# Tuning a minibinder against a GGDEF domain-containing protein

The target is a GGDEF domain-containing protein from Vibrionaceae.

Target sequence: HHDSLTGLVNRAAFQSQASETLSQCLKAGREVCLIYLDLDSFKFINDEYGHAAGDKTLQHVASVMQRVFGSKALLARLGGDEFAILLSSQEHMQDPEHFASSLIQLIQDPIEIRPDVFHQVTTSIGGCYAKEANCTLDELMHQADMAMYEAKRSGKNQYFFIQ

Starting binder: MKKEKIYKLEIPLNSSQEEVDEKTEEFQKEVGGKYKIFVELLGPNHLVQQIDDIIIIIKDGKIKIFSRPILNGSFIIERNKKENKVRFILIE

The predicted pose of the binder on its target:
Amino acid sequence: HHDSLTGLVNRAAFQSQASETLSQCLKAGREVCLIYLDLDSFKFINDEYGHAAGDKTLQHVASVMQRVFGSKALLARLGGDEFAILLSSQEHMQDPEHFASSLIQLIQDPIEIRPDVFHQVTTSIGGCYAKEANCTLDELMHQADMAMYEAKRSGKNQYFFIQ
Amino acid sequence: MKKEKIYKLEIPLNSSQEEVDEKTEEFQKEVGGKYKIFVELLGPNHLVQQIDDIIIIIKDGKIKIFSRPILNGSFIIERNKKENKVRFILIE
């Protein structure tokens, strides 16, 4: 139920827990926000510097996610270099784009992935909102994925939100 | 899917400043002049690189990175002690 490398929720647990949270919030008339992020250079790091370097990069991203969002958000690693965040707390829902911006800035801190090798990683982030009671997690995940693709297509290292 | 563009600037620390300038100019052309790039060897174990707001200092086998990178891609900086070289890799 947790990803062993990062300590974040895994894909299966995210789908279950996010679906439950989405249903509960929408029935209560509360909005939620789903955020996807993808690392812009992850394949190159693995290919050039090995999987241990990639693992350090993933752990860095996860630690920044935990620092930015805390325990009130559902934080997941979906596999490879993809991560998901479900926001539902009053604090986070006041300005989800602010948190996405913070995430981009803090993830960019250079980290030592091997002795004498430093990497500044960037991310592409997609976000979307769910307001209507009949919105499913699958629909929300599809929209977040489309938003993330737009961020990648438009230059990477940025976020794009769908209303 | 867009394919990543990878640019490399490799500086042997036993280079002359003229050799460093030539490599820097070639790298500048490769990235299309998008960045203000300044590279200076201050001694056999002391290299300073600046790419826009990123300042990288390699001195006595240590790497220090200053300033936040801006929106134009990720990078790797690597010190190869055996070959006495420093490599900057830009991934876009």
């Amino acid at each position: 139920h947790h990803d062993s490398l990062t300590g974040l929720v895994n894909r299966a647990a995210f789908q279950s827990q996010a679906s439950e949270t989405l249903s509960q919030c929408l029935k209560a008339g509360r909005e939620v926000c789903l955020i996807y992020l993808d690392l812009d250079s992850f394949k190159f790091i693995n290919d050039e510097y090995g999987h241990a370097a990639g693992d350090k990069t993933l752990q860095h991203v996860a630690s920044v996610m935990q620092r930015v969002f805390g325990s009130k958000a559902l934080l997941a690693r979906l596999g490879g270099d993809e991560f998901a965040i479900l926001l539902s707390s009053q604090e986070h829902m006041q300005d989800p784009e602010h948190f996405a911006s913070s995430l981009i800035q803090l993830i960019q801190d250079p980290i030592e992935i091997r002795p004498d090798v430093f990497h500044q990683v960037t991310t592409s982030i997609g976000g979307c909102y769910a307001k209507e009671a009949n919105c499913t997690l699958d629909e929300l995940m599809h929209q977040a994925d489309m938003a993330m693709y737009e961020a990648k297509r438009s230059g990477k290292n940025q976020y794009f939100f769908i209303q | 899917m867009k394919k990543e563009k990878i640019y490399k600037l490799e500086i042997p620390l036993n280079s002359s400043q003229e050799e460093v300038d030539e490599k820097t100019e070639e790298f500048q052309k490769e990235v299309g002049g998008k960045y203000k790039i300044f590279v200076e060897l201050l001694g056999p174990n002391h290299l300073v690189q600046q790419i826009d707001d990123i300042i990288i200092i390699i001195k006595d086998g240590k790497i220090k990175i200053f300033s936040r990178p801006i929106l134009n891609g990720s990078f790797i900086i690597e010190r190869n002690k055996k070959e006495n070289k420093v490599r900057f890799i830009l991934i876009e």

All structures and binding outcomes here are predictions from a modeled interface, not measurements.

## The binder's pairing strand and its surroundings

Trial 1 makes F75L/E78L. The binder's Phe75 rests against target Gln120 and shares a backbone hydrogen bond with it, while its Glu78 hydrogen-bonds to target Tyr49 and contacts Val117. Computed binding drops sharply, so the starting design remains the reference, the best design so far. The mutant cannot be placed reliably on the target. Losing the aromatic ring or the carboxylate could be responsible, but the trial does not separate them.

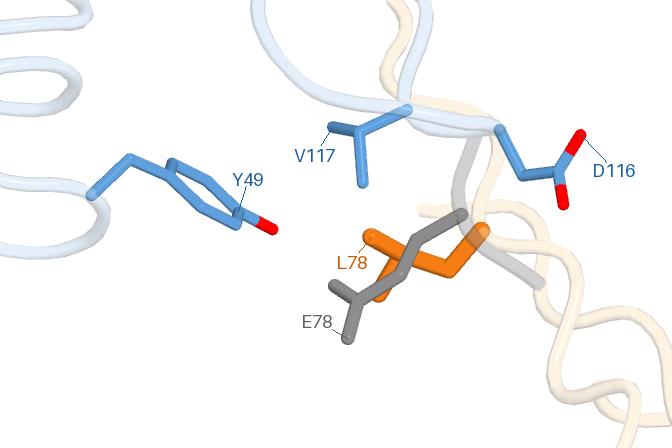
E78L near target Tyr49, Asp116 and Val117, with the old side chain gray, the new one orange and target residues blue. Dashes in these pictures mark polar contacts in a single prediction; the text follows the consensus of the predictions, so the two can differ.

Trial 2 tries P69S/I76V. Pro69, in a binder loop, grazes target Gln108 and Gln120, and Ile76, on the pairing strand, lies against target Phe44, Ile45, Tyr49 and His119. Computed binding goes up, and both mutations enter the reference. Ser69 has no lasting contact, and Val76 keeps only target Tyr49 and His119. Valine may fit more comfortably, or removing proline may relax the loop; neither can be credited alone.

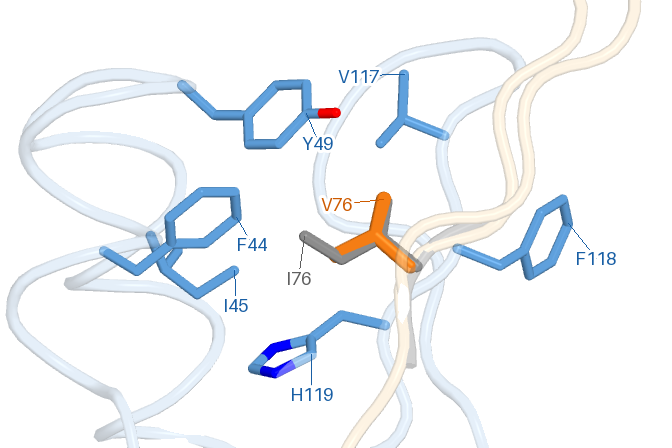
I76V among target Phe44, Ile45, Tyr49 and His119.

In trial 3, E4D/I77R changes a loop glutamate that hydrogen-bonds to target Ser41 and a strand isoleucine that meets target Phe118 through both backbone pairing and packing. Computed binding falls a long way, and no dependable bound arrangement emerges. Aspartate may be too short to reach, or charged arginine may suit the aromatic surface poorly.

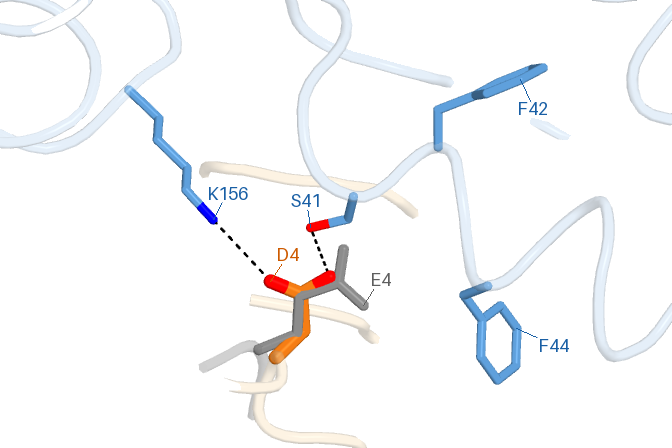
E4D near target Ser41, Phe42 and Phe44.

Trial 4 introduces I6E/S74I. Ile6, on the binder's first strand, touches target Phe44, and Ser74, on the pairing strand, touches target Val121. The result is a large fall in computed binding, with a complex too uncertain to read. Burying a charge against phenylalanine is a plausible cost, though a bulkier residue at 74 could also interfere.

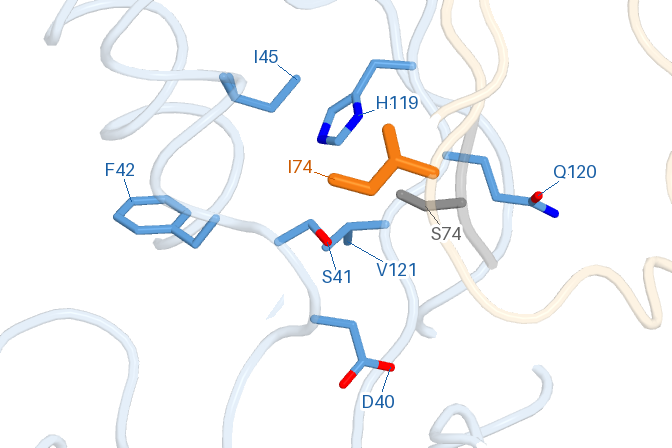
S74I near target Ser41, Gln120 and Val121.

## Around target Phe44 and Phe118

Trial 5, I91V, shortens a residue on the binder's last strand that sits against target Ser41 and Phe44. Computed binding goes down. Valine keeps both partners, and binder Leu71 gains a backbone hydrogen bond to target Asn157, so the contacts do not explain the decline. The missing methyl group may simply leave looser packing.

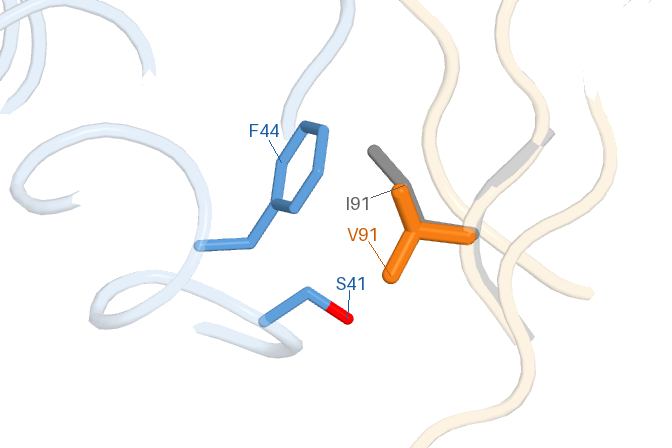
I91V beside target Ser41 and Phe44.

Trial 6 is G73K/I89M. The binder's loop residue Gly73 brushes target Gln120 and Thr122, and its Ile89, on the last strand, leans on target Phe44. The pair lowers computed binding. Met89 now also reaches target Tyr49, as does a hydrogen bond from binder Arg87, and the Lys73 backbone bonds to target Gln120. Meanwhile, binder Glu4 loses its bond to the target's Ser41 backbone, and binder Ser67 its bond to target Gln120. The added contacts may reflect a shifted fit rather than a tighter one.

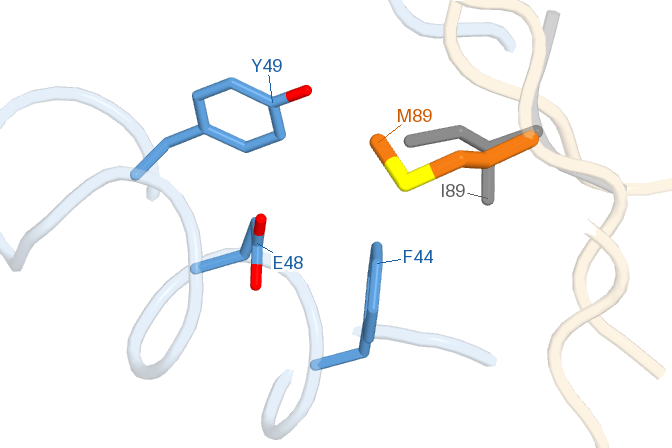
I89M beside target Phe44, Glu48 and Tyr49.

Trial 7 makes I65M, at a strand position touching target Pro110 and Phe118. Computed binding declines. Met65 retains only Pro110, binder Ile77 also stops packing against target Phe118, and binder Ser67 loses its hydrogen bond to target Gln120. Compact, branched isoleucine probably supports this patch better than flexible methionine, although both are hydrophobic.

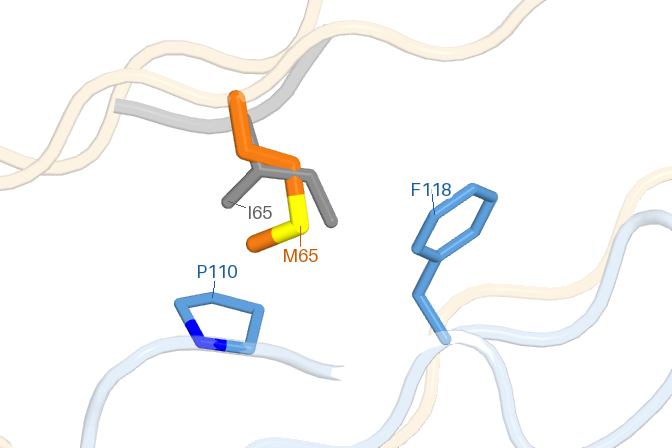
I65M beside target Pro110 and Phe118.

## The rim near target Gln120 and the binder's N-terminus

Trial 8 tests I54V/G73A. Both binder residues, strand Ile54 and loop Gly73, skim target Gln120, and the glycine also skims Thr122. Computed binding holds about level, and the reference stays. Val54 has no persistent contact, while the Ala73 backbone bonds to target Gln120. Binder Ser67 loses its bond to that glutamine, and binder Glu4 loses part of its hold on target Ser41. Gains and losses may roughly cancel.

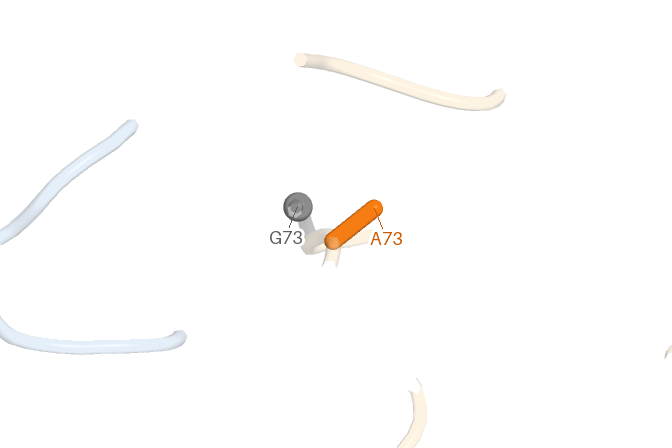
G73A, with no target residue near enough to draw.

Trial 9, M1T, replaces the binder's first residue, which only glances off target Tyr149. Computed binding is essentially unchanged, and the mutation is not kept. Thr1 finds no regular partner, and binder Ser74 gains contact with target Thr122. Binder Glu4 loses its packing on target Ser41 and its bond to that backbone, suggesting that these particular contacts are dispensable.

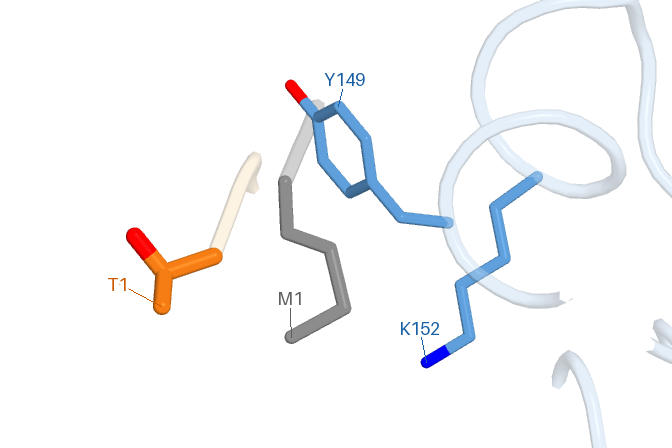
M1T near target Tyr149 and Lys152.

Trial 10 brings in I54K/I70L. Binder Ile54 lightly touches target Gln120, and binder Ile70, in a loop, does the same with target Gln108 and Asn157. Computed binding goes down steeply. Lys54 and the binder's Gly73 backbone now hydrogen-bond to target Gln120, and Leu70 settles against target Gln105 and Gln108. However, binder Ser67 loses its bond to Gln120, and binder Ile77 its packing on target Phe118. The new rim contacts may pull the binder out of a better position, though either mutation could be the cause.

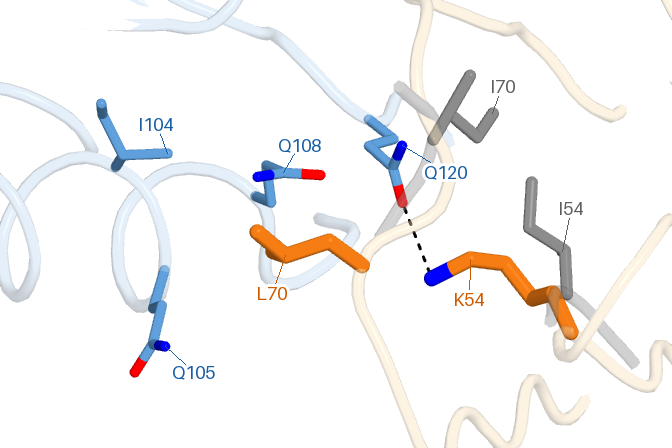
I54K/I70L near target Gln105, Gln108 and Gln120, with the old binder overlaid on the new pose.

Trial 11, R68I, alters a loop arginine with no sustained target contact. Computed binding stays much the same, and the arginine is retained. Isoleucine makes no lasting contact either, which probably explains why so different a side chain is tolerated.

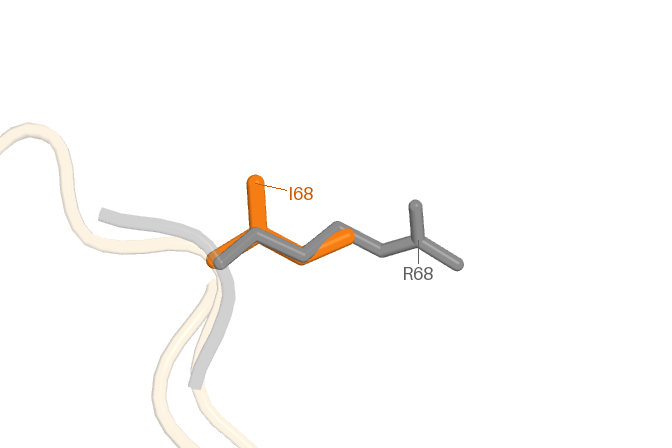
R68I, with no target residue in drawing range.

Trial 12 makes E4V, at the loop glutamate that touches target Ser41 and hydrogen-bonds to its backbone and side chain. Computed binding decreases. Val4 does not engage the target, although binder Ser74 picks up target Thr122. Since trial 9 sheds the backbone bond and packing harmlessly, the bond to the serine hydroxyl, which valine's side chain cannot make, is the likelier loss.

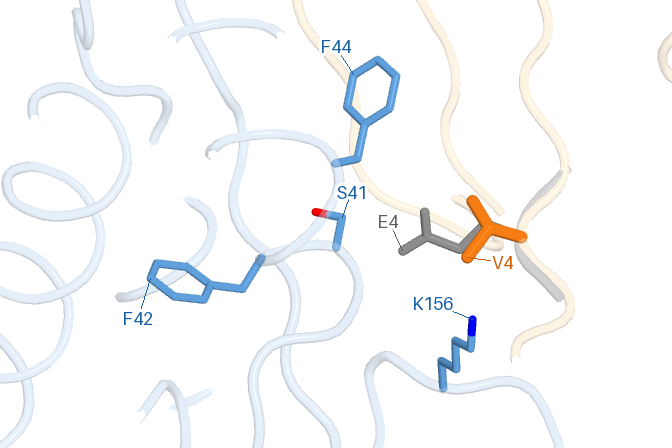
E4V near target Ser41, Phe42 and Phe44.

Trial 13, G73N, changes only the loop glycine that brushes target Gln120 and Thr122. Computed binding goes down. The Asn73 backbone bonds to target Gln120, while binder Ser67 loses its bond there and binder Glu4 its bond to the target's Ser41 backbone. The alanine variant makes a similar exchange without penalty, so these contacts cannot be the whole explanation. Larger side chains may strain the loop, which would also fit the lysine variant.

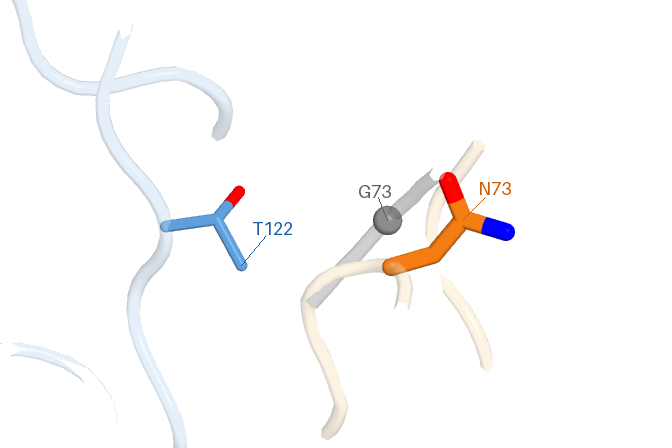
G73N beside target Thr122.

## Target Asp116 and the binder's loops

Trial 14 is R79L. Arg79, on the binder's pairing strand, shares a backbone hydrogen bond with target Asp116. Computed binding rises, and this design becomes the reference. Leu79 keeps the backbone bond, binder Lys81 now packs against target Asp116, and binder Arg87 hydrogen-bonds to target Tyr49, while binder Glu4 loses its bond to the target's Ser41 backbone. Leucine adds no contact itself, so the benefit is probably indirect, perhaps through the positioning of its neighbors.

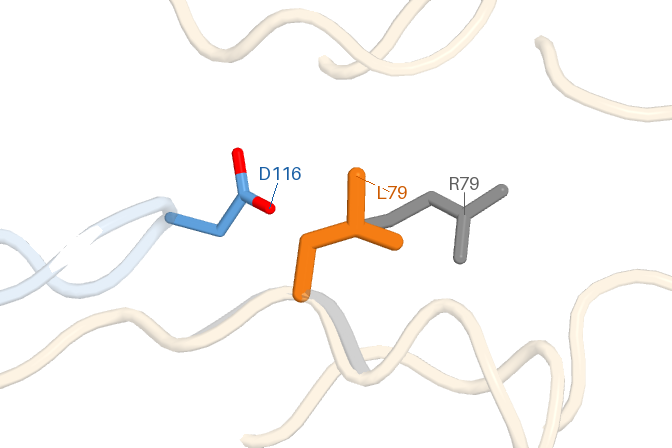
R79L beside target Asp116.

Trial 15 tries N45G, in a binder loop position with no regular target partner. Computed binding hardly moves, so the reference stands. Glycine is equally uninvolved. Binder Arg87 loses its bond to target Tyr49, which suggests that this bond alone does not account for the previous gain.

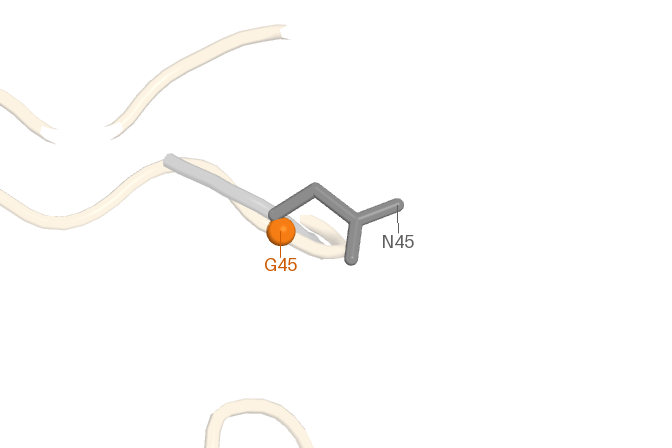
N45G, with no target residue close enough to show.

Trial 16, N72E, puts a charge on a loop residue that grazes target Gly155. There is no appreciable change in computed binding, and the mutation is left out. Glu72 brushes target Gly155, Lys156 and Asn157 without forming a salt bridge, contacts probably too light to matter.

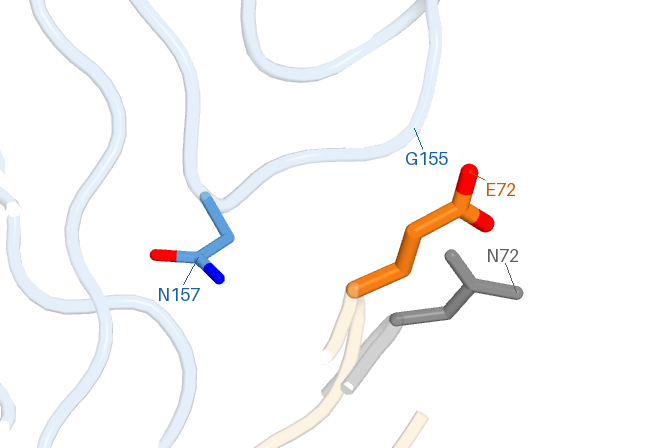
N72E near target Gly155 and Asn157.

## The whole interface

The best design comes from trial 14 and carries P69S/I76V/R79L. Its computed binding is far above that of the start, and its interface is predicted with confidence.

Final binder: MKKEKIYKLEIPLNSSQEEVDEKTEEFQKEVGGKYKIFVELLGPNHLVQQIDDIIIIIKDGKIKIFSRSILNGSFVIELNKKENKVRFILIE

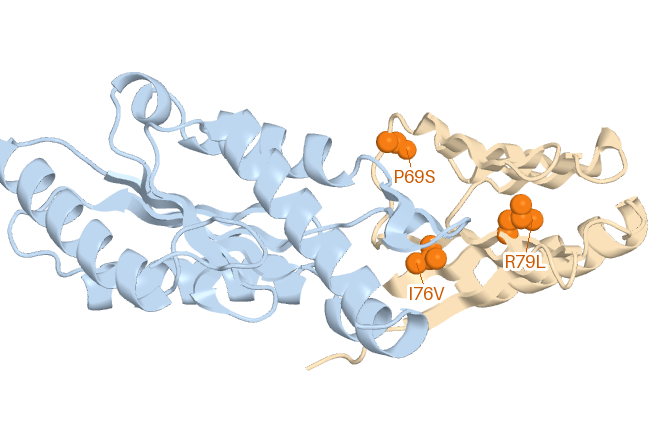
The final complex, with the target pale blue, the binder pale orange and the P69S/I76V/R79L side chains as orange spheres.

The predictions favor a binder that pairs strand to strand with the target, with the backbones of binder positions 75, 77 and 79 bonded to target Gln120, Phe118 and Asp116. Branched hydrophobic side chains flank this pairing: binder Ile63, Ile65 and Ile77 cover target Phe118, and binder Ile6, Ile89 and Ile91 cover target Phe44. Valine serves at 76, and leucine is preferred to arginine at 79.

Polar side chains complete the modeled interface. Binder Ser67, Ser74 and Glu78 hydrogen-bond to target Gln120, Ser41 and Tyr49, respectively, and binder Lys81 and Arg87 form salt bridges with target Asp116 and Glu48.

On the binder, the predictions argue against methionine at 65, valine at 4 or 91, and asparagine at 73. Less certainly, because the mutations come in pairs, they discourage charges at 6 or 77, replacing Phe75 and Glu78, and adding rim contacts at the expense of packing on target Phe118.